This worked example concerns a DUF192 domain-containing protein from Actinomycetes and a nanobody, a single-domain antibody of 114 residues, modelled in complex with it.

Target sequence: MKLHNGRGWLKKDGTRIAPLEVAASHKKRTRGLLGRNGVEGAFLISPCSGVHTFQMRFPLDVAYLDRSWTVIAIVRMKRNRLGRNRLRARHVLEAEWGALERWGVSRGDRLEIEYDATR
Starting binder sequence: DVQLQESGGGLVQAGGSLRLSCAASGSIFDLSVMGWWRQAPGKEREFVARILSSGNIGLADSVKGRFTISIDSAENTLALQMNRLKPEDTAVYYCFAFAFRSYWGQGTQVTVSS

Predicted structure:
Amino acid sequence: MKLHNGRGWLKKDGTRIAPLEVAASHKKRTRGLLGRNGVEGAFLISPCSGVHTFQMRFPLDVAYLDRSWTVIAIVRMKRNRLGRNRLRARHVLEAEWGALERWGVSRGDRLEIEYDATR
Amino acid sequence: DVQLQESGGGLVQAGGSLRLSCAASGSIFDLSVMGWWRQAPGKEREFVARILSSGNIGLADSVKGRFTISIDSAENTLALQMNRLKPEDTAVYYCFAFAFRSYWGQGTQVTVSS
């Protein structure tokens, strides 16, 4: 699947669990959530295998996903922190603090994304 | 992958100065964060200074007013100017960069004698 910038849905077991924003271009991946006061749903950065929260305005829930879209690690990150590299990670999913638990996302889950229909 | 190589470490008397440099294998402008961390014997690696691609600079409280971080775009290097060095600044200093993951140099020893 080719990834591109856009909006859609994060899915688990065929069910939409959160609205999704995808950052796939170099510019969008570099910016991330900087300058924002929060995130409503899930924010996917891909390709990506690390996380930092320098200059972030809010703390994050972070899921690291491997090439098969399986969650290999979940961490909660306060602002102004550097996360560990994950050798197998290929995608990083960011959400507001506590959101991954509320959505029932756990290590070992296989996630999917669905883009909105656009012109 | 980004490869980082530090230089400029050494032995210096308390009150002295050192300038560390870090050369990057790719364009420094492709990095969203660059910075310096240090590790004293028996201690955890700790943050020293960073600069974001936006130009935003952060320094650890222990080095504010004494250390300056900068980028030399012509030389494609990151620098750390360390003034008024204290024995507690003794550590291995690691160059650090971030572009969708962390990259670390091998480190350079700084020793400040009393």
């Amino acid at each position: 699947m080719k990834l591109h910038n856009g909006r859609g849905w994060l899915k688990k077991d065929g069910t939409r669990i959160a609205p999704l924003e995808v950052a796939a271009s170099h510019k969008k991946r570099t910016r991330g959530l900087l300058g924002r006061n929060g995130v409503e749903g899930a924010f996917l950065i891909s390709p990506c295998s690390g996380v930092h929260t320098f200059q972030m305005r809010f703390p994050l829930d972070v899921a690291y996903l491997d090439r098969s879209w399986t969650v290999i690690a979940i961490v909660r990150m306060k602002r102004n922190r550097l996360g560990r590299n994950r050798l197998r990670a290929r995608h990083v999913l960011e959400a507001e603090w506590g959101a991954l638990e509320r959505w029932g996302v756990s290590r070992g889950d296989r996630l999917e994304i669905e883009y909105d229909a656009t012109r | 992958d980004v490869q980082l190589q530090e230089s400029g470490g050494g032995l210096v008397q308390a009150g002295g100065s050192l300038r560390l440099s870090c050369a990057a294998s790719g364009s420094i402008f492709d990095l969203s964060v660059m910075g310096w961390w240090r590790q004293a014997p028996g201690k955890e690696r700790e943050f020293v200074a960073r600069i974001l691609s936006s130009g935003n600079i952060g320094l650890a409280d222990s080095v504010k007013g004494r250390f300056t971080i900068s980028i030399d775009s012509a030389e494609n290097t990151l620098a750390l100017q360390m003034n008024r060095l204290k024995p507690e600044d003794t550590a291995v200093y690691y160059c650090f960069a971030f572009a969708f993951r962390s990259y670390w140099g091998q480190g350079t020893q700084v020793t400040v004698s009393s």

Residues are numbered sequentially along each chain, so the binder's numbers do not follow an antibody scheme. Every verdict on binding below comes from a computed estimate of the interface, and the structures are models too; nothing here was measured.

The site on the target combined a short helical stretch (H26, R29, T30) with several loops: L34, the run from P47 to H52, then F54 and Q55, and finally N80 and L82 to N85. It offered greasy and aromatic surface at L82 and F54, exposed backbone around S49, G50 and G83, and polar side chains such as Q55 and N85. In the starting model, the binder's CDR3 supplied most of the contacts. F96 and F98 both met L82, F98 also covered G50, V51 and H52, and F100 sat against H26, R29, T30 and C48 while its backbone hydrogen-bonded to the backbone of S49 and G50. CDR1 contributed V33, against H52 and F54. CDR2 contributed R50, against F54, with L52 and N56 against Q55. The framework tryptophans W37 and W104 also touched L82.

Each step below made one substitution in the template, meaning the best design so far. A substitution was carried forward only if it was predicted to improve on that template.

The first step was F96Y, in CDR3. F96 rested its ring on the target's L82. The predicted affinity flag for this substitution was down, and steeply, so the template kept F96. The model gave no trustworthy placement for the tyrosine variant, so its new contacts cannot be read. Tyrosine keeps the ring and adds a polar hydroxyl, which was probably unwelcome beside a leucine.

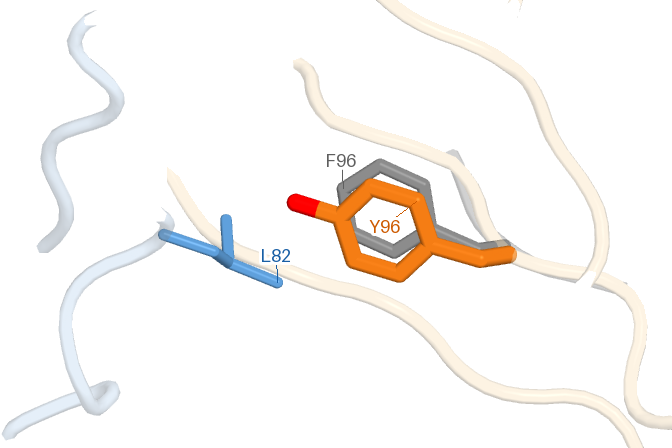
F96Y in close-up with target residue L82; the old side chain is gray, the new one orange and the target blue. Throughout, dashed lines are the polar contacts of just the one model drawn; the description keeps to bonds found in a majority of the models.

The next step was F98L, also in CDR3. F98 lay across the target's G50, V51, H52 and L82, a wide footprint for one side chain. Bearing the F98L substitution, the binder was predicted to bind the target far less strongly, and the template stood. Again the model settled on no dependable pose. Leucine is hydrophobic but smaller and not aromatic, so greasiness alone was probably not enough here.

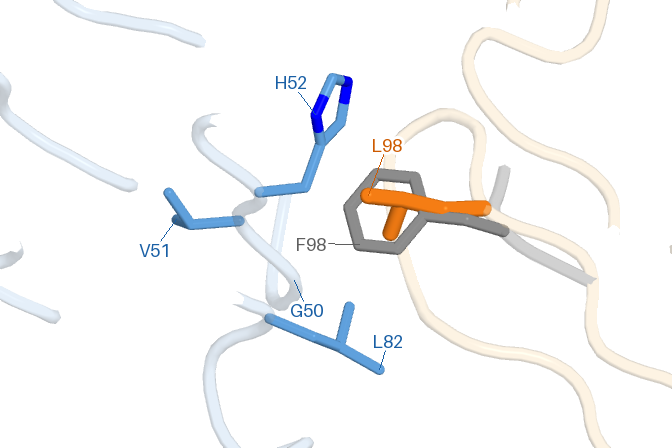
F98L in close-up, with target residues G50, V51, H52 and L82.

V33Q moved to CDR1, where V33 made a compact hydrophobic contact with the target's H52 and F54. The takeaway for V33Q was that predicted binding deteriorated badly, and valine stayed. No reliable pose emerged for the glutamine. A likely reason is that its polar amide suited the ring of F54 less well than valine's plain hydrocarbon did.

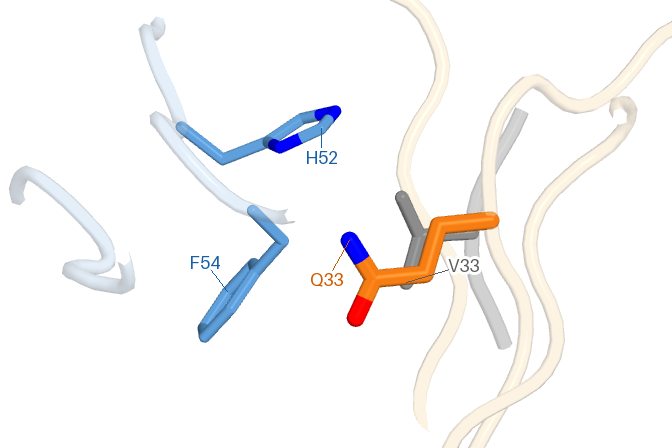
V33Q in close-up, with target residues H52 and F54.

D30Y was also in CDR1, at a residue making only marginal contact with the target's H26. Against the template, D30Y was predicted to leave the binder essentially unchanged, so it was not carried forward. The tyrosine made the same marginal contact with H26. Exchanging a negative charge for a large aromatic ring probably mattered little because the position had so little to do with the target.

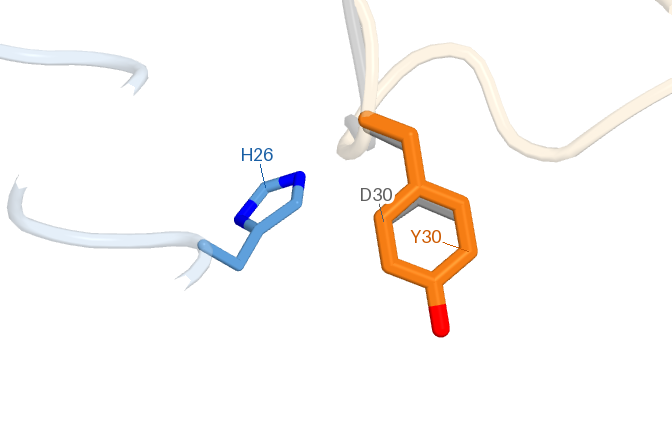
D30Y in close-up, with target residue H26.

A99L returned to CDR3, to a small residue between F98 and F100 that had no steady contact with the target. With A99L, the binder was predicted to hold the target more firmly, and L99 became part of the template. The leucine gained only a marginal contact with H26. That is too little to explain the improvement, although added hydrophobic bulk may have helped.

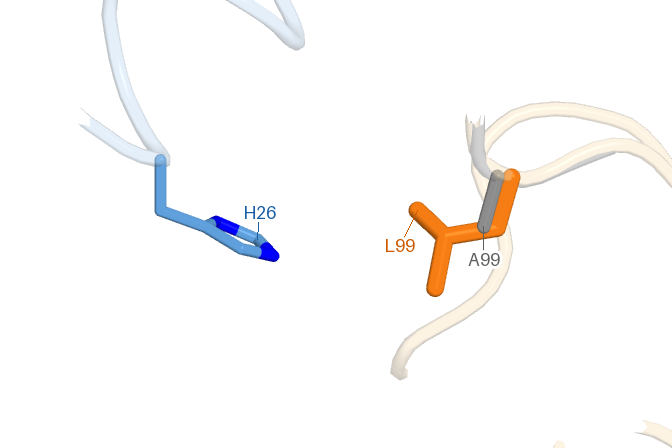
A99L in close-up, with target residue H26.

S102N, near the end of CDR3, replaced a serine whose backbone hydrogen-bonded to the target's N85. The predicted affinity flag was up, and N102 joined L99 in the template. The backbone bond to N85 remained, while the new side chain touched L82 and N85 and hydrogen-bonded to the backbone of G83. Elsewhere, F98 lost its contact with L82 and R101 its contact with N85. The longer, polar asparagine probably gained more than those losses cost.

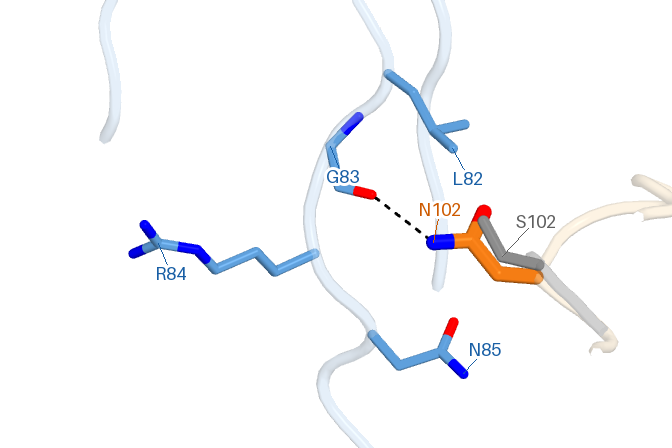
S102N in close-up, with target residues L82, G83, R84 and N85.

F100I addressed the CDR3 phenylalanine set against the target's H26, R29, T30 and C48, whose backbone also paired with S49 and G50. Bearing the F100I substitution, the binder was predicted to bind the target much less strongly, and F100 was kept. The model found no convincing pose to inspect. Isoleucine is hydrophobic but lacks the flat aromatic ring, which probably left this broad contact poorly filled.

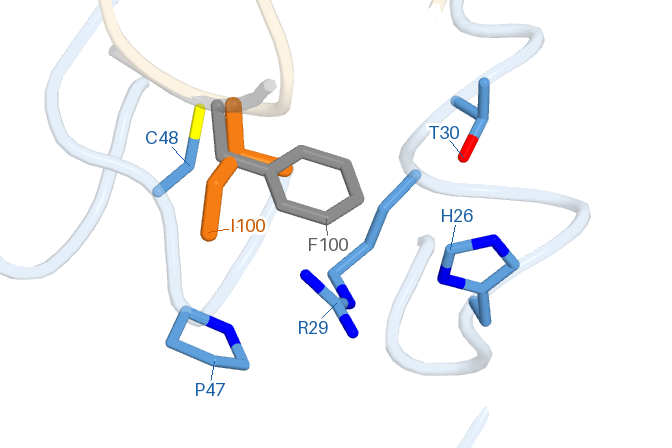
F100I in close-up, with target residues H26, R29, T30, P47 and C48.

F98S went back to F98, which in the current template covered the target's G50, V51 and H52. The takeaway for F98S was a large predicted loss of binding, and the template did not change. No pose could be trusted. Serine is small and polar, so it probably could not replace the surface that the phenylalanine covered.

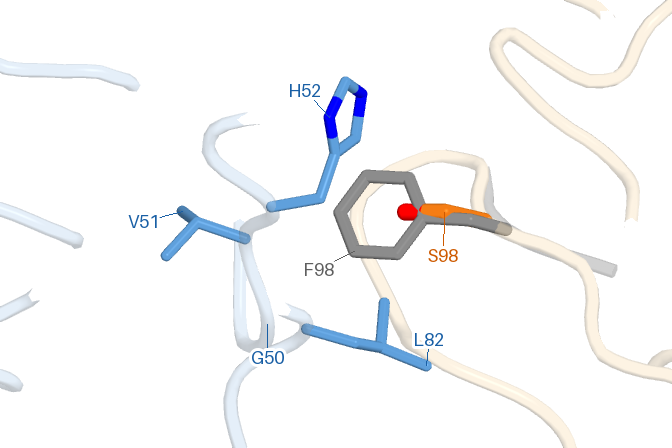
F98S in close-up, with target residues G50, V51, H52 and L82.

L99H revisited the leucine gained earlier, whose only contact was the marginal one with the target's H26. Against the template, L99H was predicted to leave a poorer binder, by a clear but not extreme margin, so L99 stayed. The histidine kept the same slight contact with H26, so the contacts do not account for the drop. The loss of hydrophobic character is one possible reason.

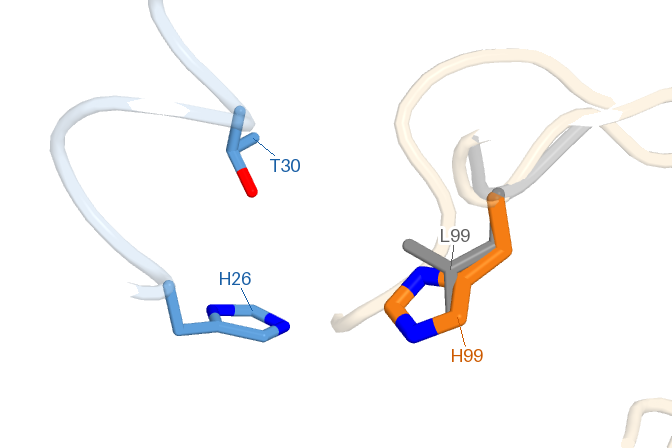
L99H in close-up, with target residues H26 and T30.

V33Y brought a large aromatic side chain to the CDR1 position where V33 touched the target's H52 and F54. With V33Y, the binder was predicted to hold the target far less firmly, and valine was retained. The tyrosine still met F54 but no longer H52, and W104 lost its contact with L82. The added bulk was probably too much for this spot, just as glutamine's polarity had seemed unsuitable.

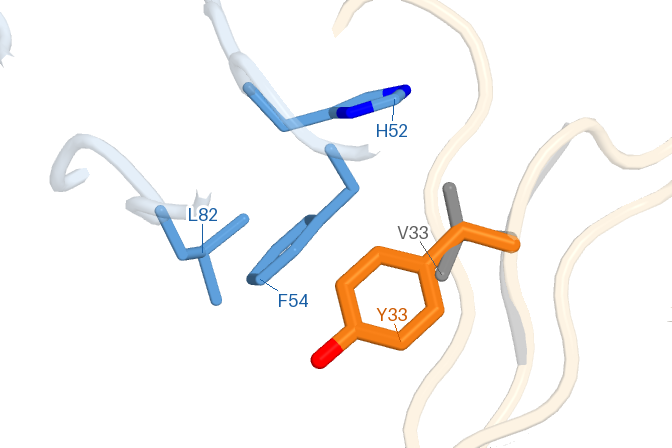
V33Y in close-up, with target residues H52, F54 and L82.

N102M tested the asparagine now in the template, which touched the target's L82 and N85, hydrogen-bonded through its side chain to the backbone of G83, and through its own backbone to N85. The predicted affinity flag was down, by a wide margin, and N102 stayed. Methionine kept the contacts with L82 and N85 and the backbone bond, but not the side-chain bond to G83. F98 regained L82, while W37 and W104 both lost it. Methionine cannot make the hydrogen bond that asparagine's amide made, which probably contributed to the drop.

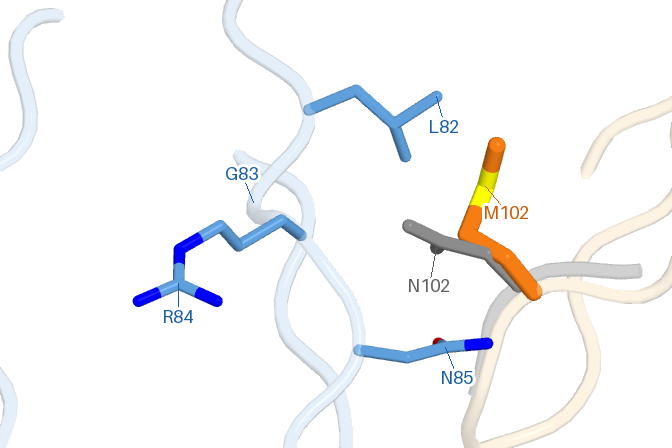
N102M in close-up, with target residues L82, G83, R84 and N85.

F98Q placed a longer polar chain where F98 covered the target's G50, V51 and H52. Bearing the F98Q substitution, the binder was predicted to bind far less strongly, and the template was unchanged. No pose was dependable enough to interpret. Glutamine has more reach than serine but no ring and little greasy surface, so it was probably a poor stand-in for phenylalanine.

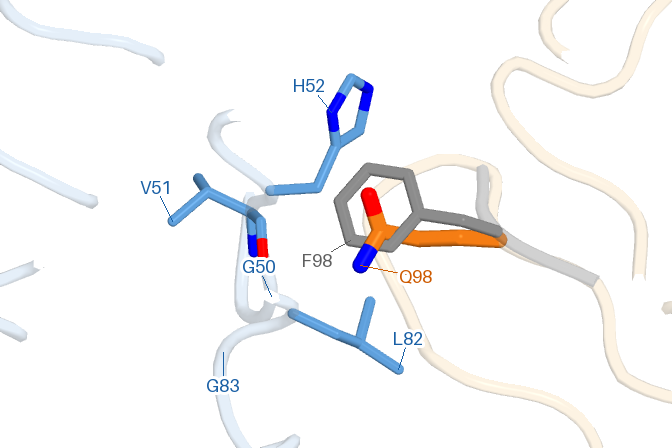
F98Q in close-up, with target residues G50, V51, H52, L82 and G83.

N56Y changed a CDR2 asparagine that rested against the target's Q55. The takeaway for N56Y was that predicted binding held about steady, so N56 remained. The tyrosine also touched Q55, while W104 lost its contact with L82. Any benefit from the larger ring may have been offset by that loss, though the contacts cannot settle the point.

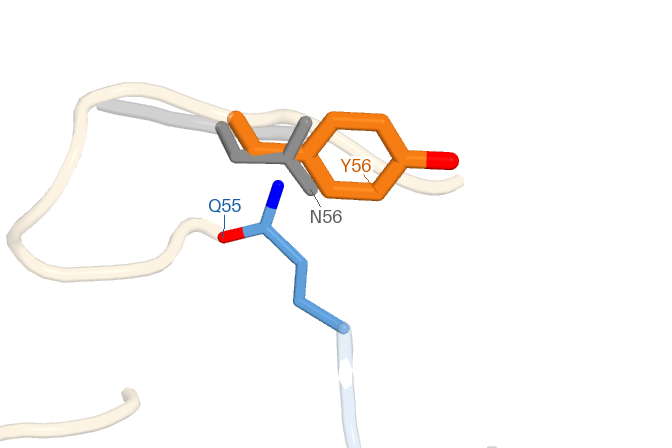
N56Y in close-up, with target residue Q55.

L52M was also in CDR2, where L52 in the current template touched the target's F54 and Q55. Against the template, L52M was predicted to leave a better binder, and M52 was carried forward with L99 and N102. The methionine met the same two residues. Elsewhere, R101 regained N85 and F100 lost T30. These changes do not clearly explain the gain; methionine's flexible hydrophobic chain may simply have suited the spot better.

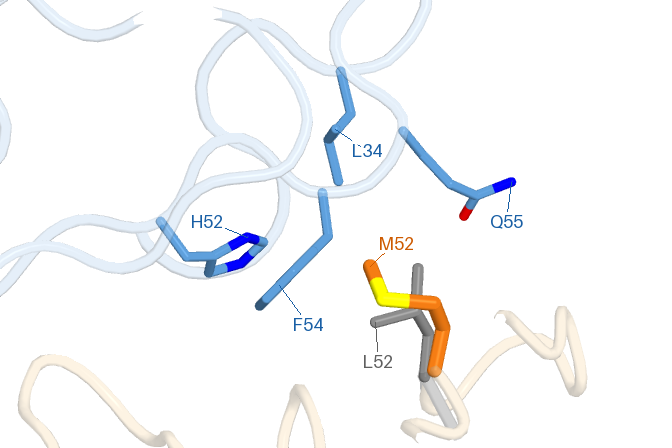
L52M in close-up, with target residues L34, H52, F54 and Q55.

R50P replaced a CDR2 arginine that lay against the target's F54. With R50P, the binder was predicted to hold the target less firmly, and R50 stayed. Proline still touched F54, so that contact alone did not preserve binding. It is shorter than arginine and carries no charge, and either difference may have mattered.

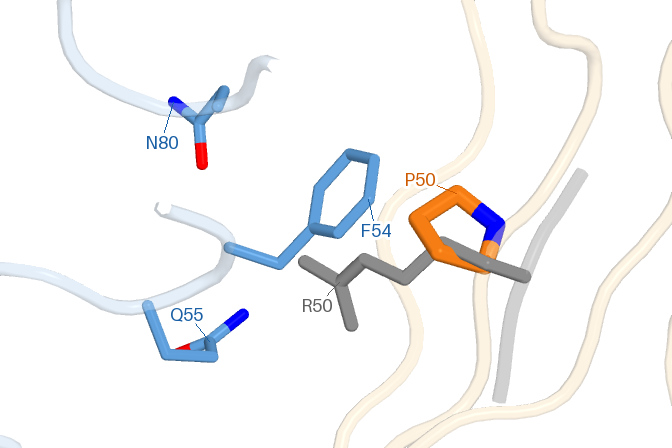
R50P in close-up, with target residues F54, Q55 and N80.

F98S was then tried again, this time in the template containing M52. F98 still covered the target's G50, V51 and H52. The predicted affinity flag was down, again by a large margin, and the phenylalanine stayed. As before, the model yielded no pose worth reading. The new CDR2 residue evidently did not make a small polar side chain acceptable at this position.

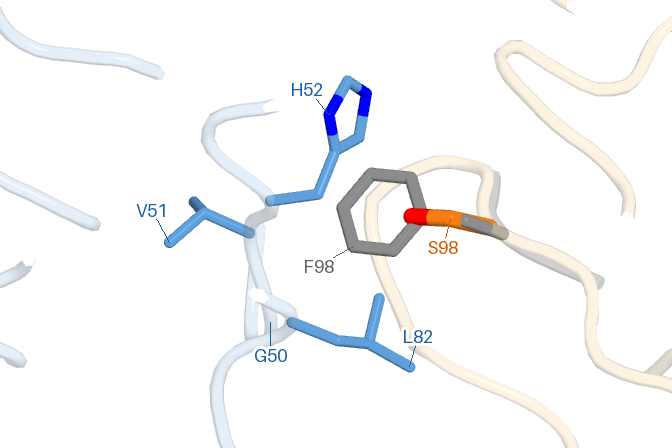
F98S in the template containing M52, with target residues G50, V51, H52 and L82.

F98Y kept an aromatic ring at the same position, against the target's G50, V51 and H52. Bearing the F98Y substitution, the binder was predicted to bind less strongly, though the drop was smaller than with leucine, serine or glutamine, and F98 was kept. The tyrosine held all three contacts and added a side-chain hydrogen bond to the backbone of G50, while F100 regained T30. More contacts did not mean a better prediction here; the polar hydroxyl may have cost more than its bond returned.

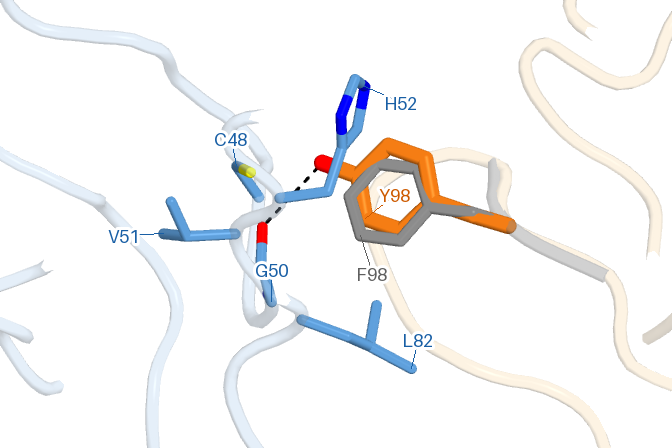
F98Y in close-up, with target residues C48, G50, V51, H52 and L82.

The best design overall was therefore the template carrying A99L + S102N + L52M. It was predicted to bind far more strongly than the starting nanobody, and its modelled interface was a confident one.

Final binder sequence: DVQLQESGGGLVQAGGSLRLSCAASGSIFDLSVMGWWRQAPGKEREFVARIMSSGNIGLADSVKGRFTISIDSAENTLALQMNRLKPEDTAVYYCFAFLFRNYWGQGTQVTVSS

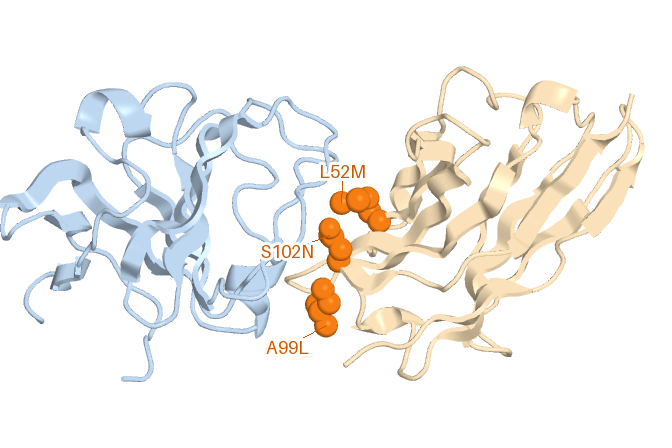
The whole final complex, with the target pale blue, the binder pale orange, and the side chains that differ from the start shown as orange spheres.

Taken together, the predictions favor a binder that meets this target with an aromatic CDR3. Position 98 wants phenylalanine: leucine, serine and glutamine were all predicted to be far worse, and tyrosine worse by less. Phenylalanine was also preferred at 96, against L82, where even an added hydroxyl was costly, and at 100, where isoleucine failed to replace it. Position 33 favors a compact hydrophobic residue, since polar glutamine and bulky tyrosine both fared badly beside H52 and F54.

Position 102 favors asparagine, which can touch L82 and N85 while hydrogen-bonding to the backbone of G83; serine and methionine, both without that side-chain bond, ranked lower. Leucine was preferred to alanine and histidine at 99, and methionine to leucine at 52, but the contacts explain neither preference well. Arginine was favored over proline at 50. Positions 30 and 56 tolerated tyrosine without gain, so they offer less leverage. W37, R101 and W104 also touched the target but were never substituted, so their importance remains untested. The main things to avoid are polar or undersized replacements for the CDR3 phenylalanines, bulk or polarity at 33, and the assumption that an extra contact or hydrogen bond must improve binding.